Computed notes on a 77-residue minibinder against asparagine synthetase B

The surface that the binder covers is built mostly from loops, with one short helical stretch at its edge. It belongs to asparagine synthetase B from a Bacteroidota bacterium, and the sequence used may be one domain of the protein. The patch mixes positive charge with small polar residues and exposed aromatic rings. Structures and outcomes alike are computed, not measured, so whether any design really binds is unknown.

Target, asparagine synthetase B: MKNLIAVFTLLFATVSWVQAQDNKAPASPKITAESPDKNIKVVYGQPSKKGRVIFGAEGSNSLEKYGKVWRTGANEATEVTFKNDVMFGGKMVKAGTYTLFTIPGEKEWSVILNSTLGQWGAYDYEKIKGTDVATIKVPVSMTKSPIEKLMITPANSSIAIAWDNMTISVPVMKHG
Starting binder: ELSYAELTPEQKEKFPALAREFHRQRMAELRAAREAGQPLSPDALAALDLDGDPDDPPDFRSENPEEIQAALRVLAQ

In the starting model, the binder's Tyr4, Phe15, Pro16, Phe60 and Ile68 lie against the target's Trp120. Binder acids face target bases: Asp56 pairs with Lys24, Asp59 with Arg52, and Glu63 with Arg71. Each mutant below is compared with the parent, the best design so far, and replaces it only if its modelled interface ranks better.

The first mutant carries A46Y and L50I in helix 2 and D59H in the following loop, and its modelled interface deteriorates. Tyr46 gains contact with the target's Asn61, Ser62 and Lys65, while Ile50 still only grazes the surface. His59 trades a salt bridge with target Arg52 for a hydrogen bond and contact with Pro47. Losing a full negative charge beside an arginine may contribute, but the three mutations are not separated.

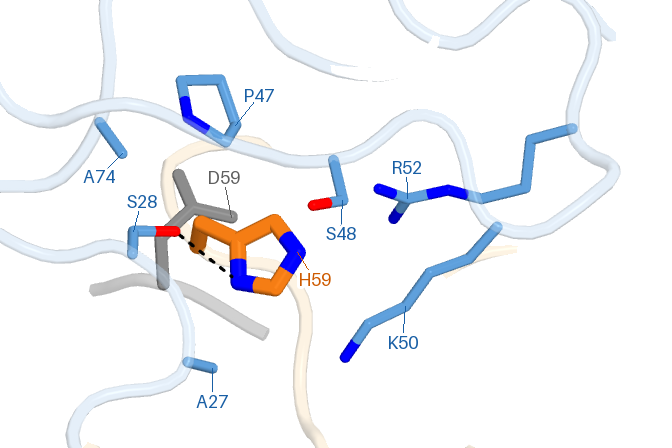
Close-up of D59H, with the old side chain gray, the new one orange and target residues, including Pro47 and Arg52, blue. Here and below, any dashes link polar atoms that lie close in one sampled model; some don't hold up in repeat predictions, and the text doesn't count them.

Next come F15Y, P16I and R24Q, all in helix 1. The modelled interface deteriorates sharply, and the model no longer places the binder with confidence. In the parent, Phe15 and Pro16 rest on target Trp120, whereas Arg24 has no steady contact. Tyr15 keeps an aromatic ring, so the contacts alone do not explain so large a drop.

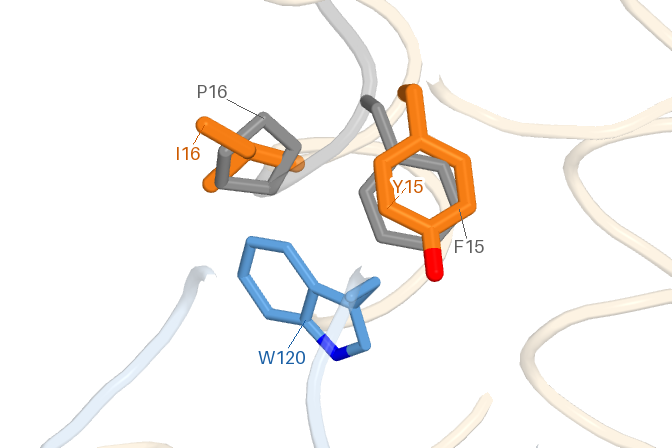
Close-up of F15Y and P16I near target Trp120, with the mutant laid onto the parent's pose.

E1R and A5V near the start of the chain are joined by P58V in the loop after helix 2. Again the modelled interface deteriorates sharply, without a trustworthy pose. The parent's residues make only slight contacts here: Glu1 with target Lys127, Ala5 with Leu117 to Gln119, and Pro58 with Ala27 and Lys50. E1R does set a positive charge near a lysine, which may be unfavorable, but nothing isolates its share.

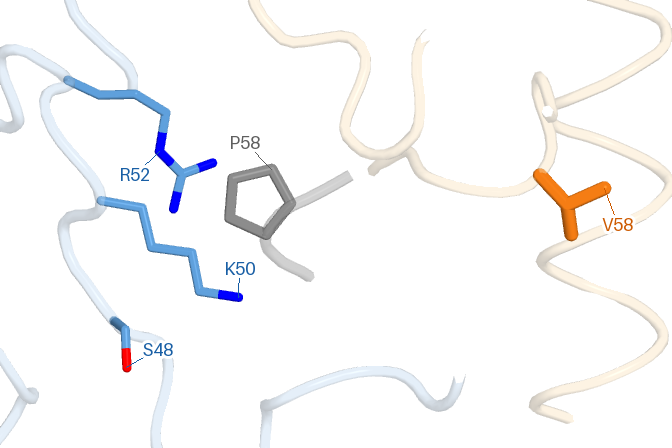
Close-up of P58V near target Ser48, Lys50 and Arg52, with the mutant laid onto the parent's pose.

A19L, a single mutation in helix 1, leaves the modelled interface essentially unchanged. Ala19 has no steady target contact; Leu19 lies against target Trp120, and Tyr4 gains a backbone hydrogen bond to Tyr123 as the pose shifts. The added greasy contact suits an aromatic neighbor, yet the contacts do not show why it brings no net gain.

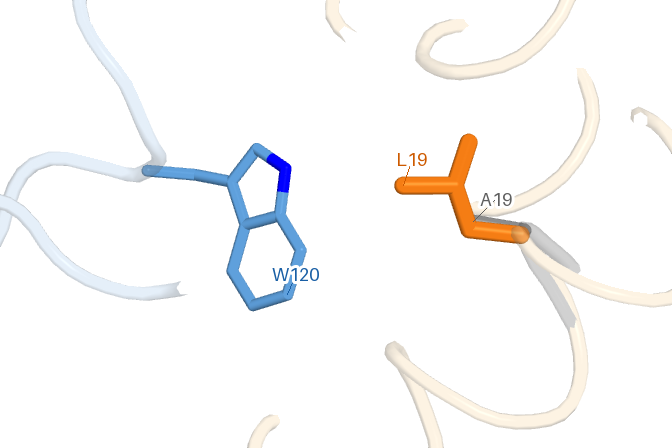
Close-up of A19L near target Trp120, with the old binder laid onto the new pose.

The mutant with F15Y and P16W in helix 1 and D55W in the loop beyond helix 2 fares badly: the modelled interface deteriorates sharply and the pose is lost. The parent's Phe15 and Pro16 both touch target Trp120, and Asp55 lightly meets Lys24. Replacing that acid removes a charge suited to lysine, though this slight contact seems unlikely to account for the whole fall.

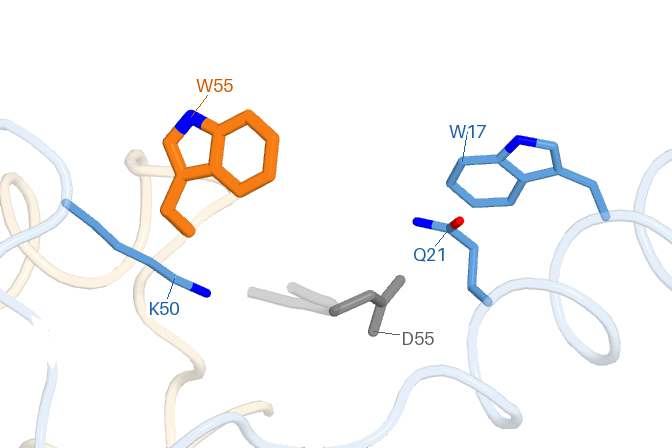
Close-up of D55W near target Trp17, Gln21 and Lys50, with the mutant laid onto the parent's pose.

D59N and E63L alter the loop, and I68V alters helix 3. The modelled interface deteriorates. Asn59 gives up the salt bridge with target Arg52 for a backbone hydrogen bond to Arg71. Leu63 loses both the salt bridge with Arg71 and the side-chain hydrogen bonds to the backbone of Ala122 and Tyr123, and Val68 no longer reaches Trp120. Uncharged side chains facing two arginines are a likely part of the cost.

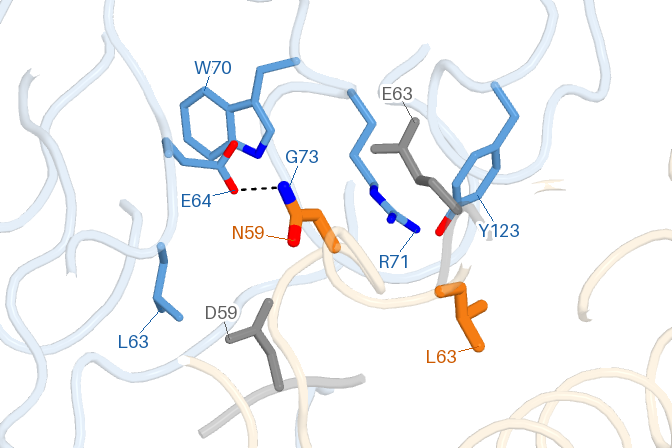
Close-up of D59N and E63L near target Arg71 and Tyr123, with the old binder laid onto the new pose.

Y4I, F15W and E63Q touch three separate parts of the binder. Together they make the modelled interface deteriorate sharply, with no dependable pose. Parent Tyr4 bonds to target Glu76 and lies along Gln119 and Trp120, Phe15 also meets Trp120, and Glu63 pairs with Arg71. Ile4 cannot hydrogen-bond through its side chain and Gln63 carries no charge, so both probably give something up; their shares are unknown.

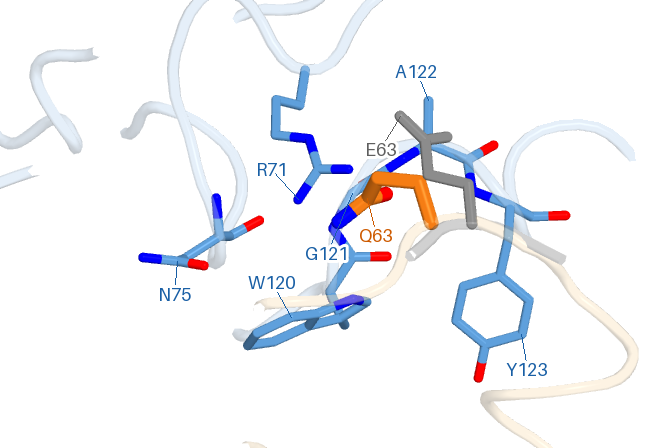
Close-up of E63Q near target Arg71, Ala122 and Tyr123, with the mutant laid onto the parent's pose.

With D49L in helix 2 and R61P and E63P in the loop, the modelled interface deteriorates. Leu49 keeps only its predecessor's light touch on target Asn61. Pro61 loses the salt bridge with Glu64 and the backbone hydrogen bond to Arg71, while Pro63 retains just a slight contact with Tyr123. Neither proline can replace the lost charge pairing, which probably matters.

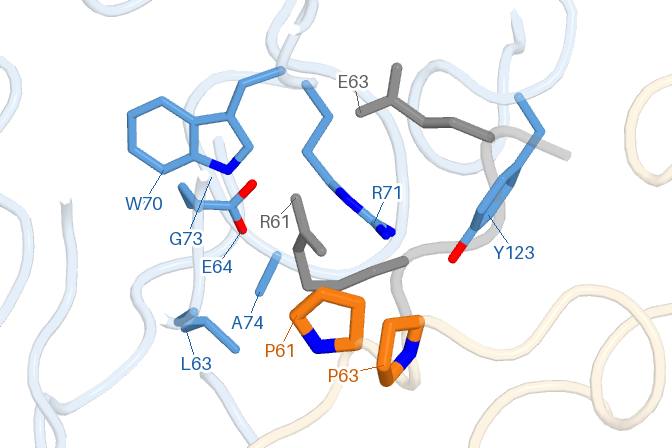
Close-up of R61P and E63P near target Leu63, Glu64, Arg71 and Tyr123.

A5L, S62D and E63T follow, all in loops. The modelled interface deteriorates sharply and no reliable pose remains. In the parent, Ala5 sits lightly by target Leu117 to Gln119, Ser62 makes a backbone hydrogen bond to Trp120, and Glu63 pairs with Arg71. Thr63 is neutral and cannot form that salt bridge, a plausible loss, although the mutations again arrive together.

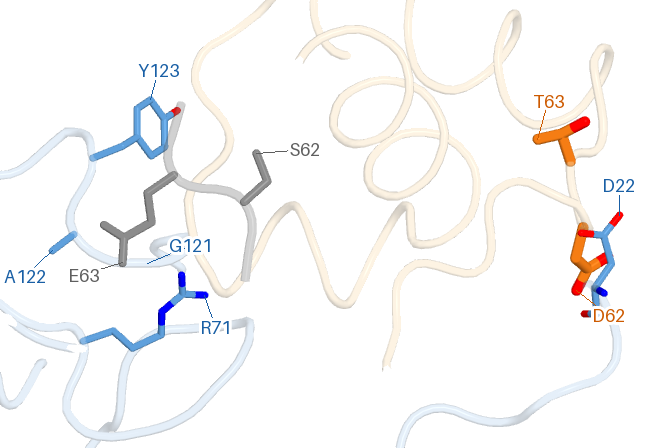
Close-up of S62D and E63T near target Arg71, Gly121 and Ala122, with the mutant laid onto the parent's pose.

L50Y in helix 2, with R61K and E63M in the loop, gives a modelled interface that deteriorates. Tyr50 gains contact and a hydrogen bond with target Arg52, but Asp59 loses its salt bridge with that arginine. Lys61 merely grazes Leu63 and Lys65, and Met63 keeps only a backbone hydrogen bond to Tyr123. The missing acid opposite Arg71 is one likely cause among several.

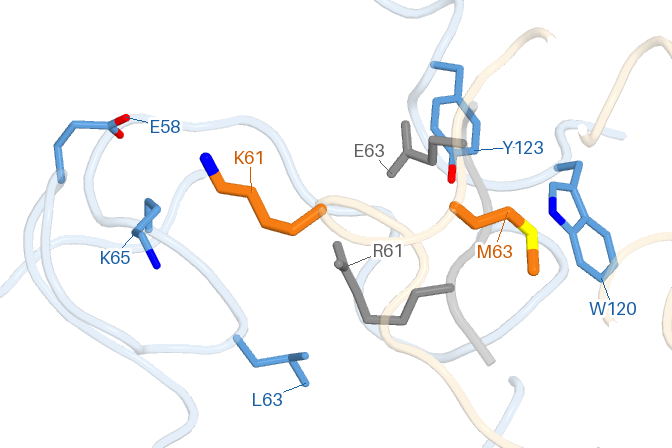
Close-up of R61K and E63M near target Leu63, Lys65 and Tyr123, with the old binder laid onto the new pose.

Y4L, F15W and D55N produce a mutant whose modelled interface deteriorates sharply, again without a settled pose. Tyr4 and Phe15 supply the parent's aromatic contacts with target Trp120, and Tyr4 also bonds to Glu76. Leu4 is greasy but cannot make that hydrogen bond. Trp15 remains aromatic, so simple chemistry does not settle how much each mutation contributes.

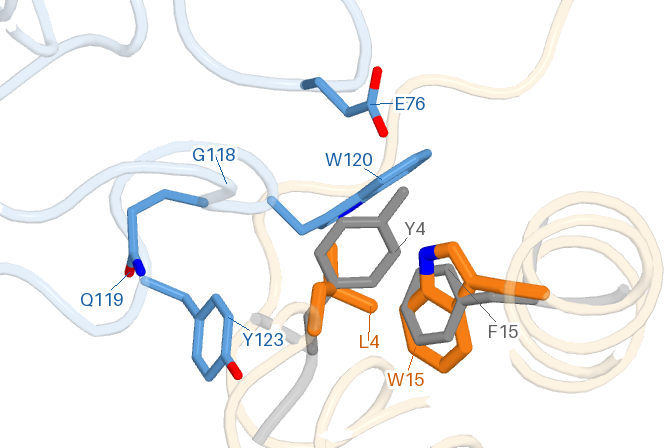
Close-up of Y4L and F15W near target Glu76, Gln119 and Trp120, with the mutant laid onto the parent's pose.

D59H now appears alone, and the modelled interface stays about level. The salt bridge with target Arg52 disappears, His59 finds no steady partner, and the pose shifts. That one salt bridge therefore seems dispensable in this parent, and its loss alone is a poor explanation for the earlier decline of the triple mutant containing D59H.

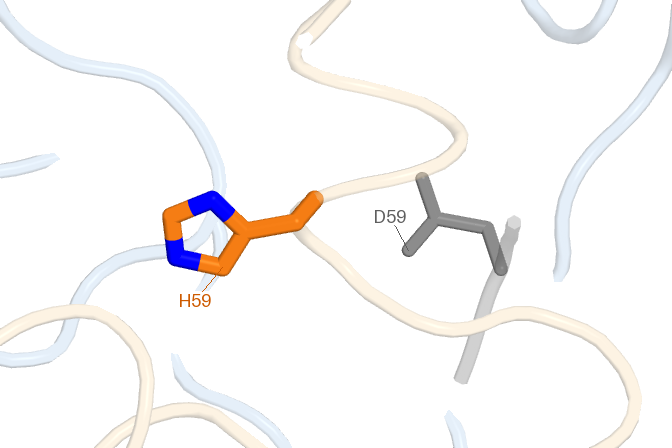
Close-up of D59H, with the old binder laid onto the new pose and no target residue near enough to be drawn.

F60D is another single mutation in the same loop, and with it the modelled interface improves. Phe60 leaves target Trp120; Asp60 instead forms a salt bridge with Arg52 and touches Pro47. Asp59 releases Arg52 and meets Ala27, while the backbone of Asp56 bonds to Lys50. An acid probably suits this basic spot better than a greasy ring. This mutant becomes the parent.

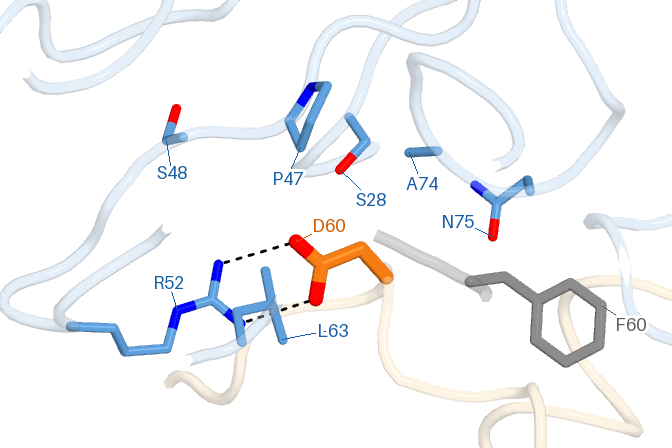
Close-up of F60D near target Pro47, Arg52 and Ala74.

D59Y, tested alone on the new parent, makes the modelled interface deteriorate. Asp59 had hydrogen-bonded to target Ser28 and to the backbone of Ala27 and Ser28; Tyr59 only brushes Ala27 and Asn75. Glu63 regains contacts at Gly121 and Ala122, but these do not compensate. The larger ring may fit poorly where a small acid made several polar contacts.

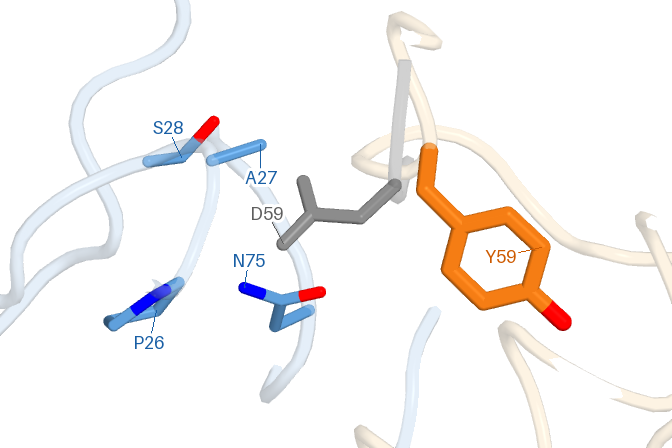
Close-up of D59Y near target Pro26, Ala27, Ser28 and Asn75.

Y4H, F15D and E63L send the modelled interface into sharp deterioration, and the pose cannot be trusted. The parent's Tyr4 and Phe15 lie against target Trp120, and Glu63 pairs with Arg71. Asp15 puts charge where a greasy ring had been, while Leu63 removes charge where it had a partner. Both are plausible faults, but neither is isolated.

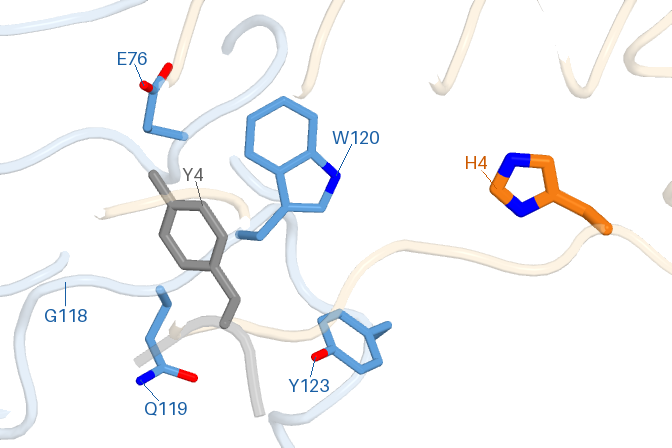
Close-up of Y4H near target Glu76, Gln119 and Trp120, with the mutant laid onto the parent's pose.

A17E in helix 1 is combined with G52V and E63D in loops, and the modelled interface improves. Glu17 has no steady contact, whereas Val52 rests on target Arg52. Asp63 keeps the salt bridge with Arg71 and hydrogen-bonds to the backbone of Ala122 and Tyr123. Keeping an acid at 63 probably helps preserve the pairing, though the gain belongs to the set. All three mutations carry forward in the new parent.

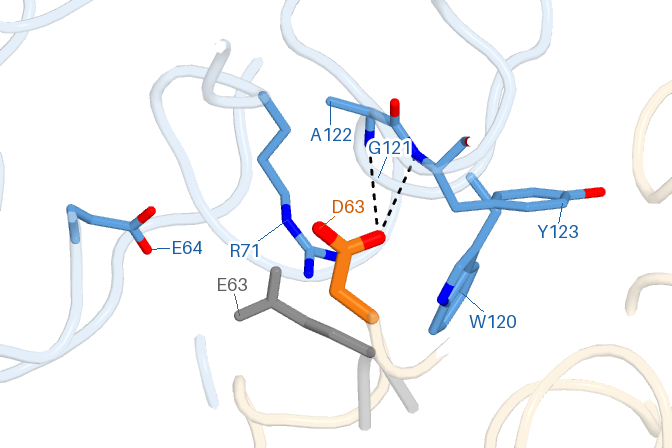
Close-up of E63D near target Arg71, Ala122 and Tyr123.

A19L returns alongside S62P and D63E, and the modelled interface improves once more. Leu19 covers part of target Trp120. Pro62 exchanges contacts with Trp120, including a backbone hydrogen bond, for packing against Leu63. Glu63 keeps the bonds made by Asp63 and adds contact with Gly121, Ala122 and Tyr123, perhaps because its side chain is longer. The combination earns the improvement, and it becomes the parent.

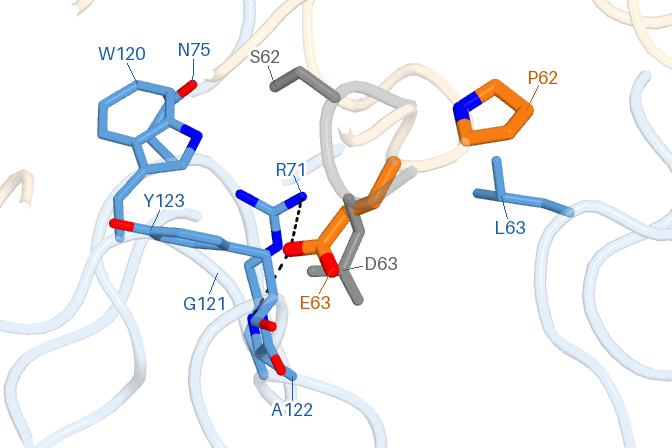
Close-up of S62P and D63E near target Leu63, Arg71, Ala122 and Tyr123.

This last mutant is the best design overall. Its modelled interface is far better than the starting one, and its predicted pose is confident.

Final binder: ELSYAELTPEQKEKFPELLREFHRQRMAELRAAREAGQPLSPDALAALDLDVDPDDPPDDRPENPEEIQAALRVLAQ

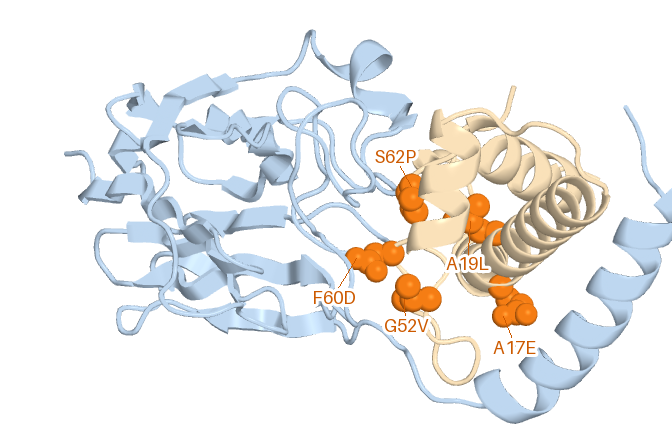
The whole final complex, with the target pale blue, the binder pale orange and the side chains that differ from the start shown as orange spheres.

Taken together, the predictions favor a binder that sets greasy and aromatic side chains against target Trp120 and acids against the target's basic loops. Tyr4, Phe15 and Pro16 carry the first role. Every mutant altering Phe15 loses its pose, even with another aromatic there, but other mutations are always present, so keeping these residues is prudent rather than proven. Leu19 adds contact with Trp120, although A19L alone is neutral.

The clearest lesson is at position 60, where aspartate alone improves on phenylalanine and pairs with Arg52. In the final model, Asp53 and Asp56 likewise pair with Lys50. Position 59 depends on its surroundings: histidine is tolerated in the starting design, whereas tyrosine is harmful once Asp60 is present and Asp59 bonds around Ser28. Position 63 favors an acid that reaches Arg71 and the backbone of Ala122 and Tyr123. Leucine, glutamine, proline, threonine and methionine there all occur in mutants that deteriorate, and glutamate and aspartate both occur in ones that improve, always in company.

What the predictions advise against is removing acids that face Arg52 or Arg71, putting bulk at position 59, and disturbing the cluster around Trp120. An extra contact is no guarantee of a better predicted interface.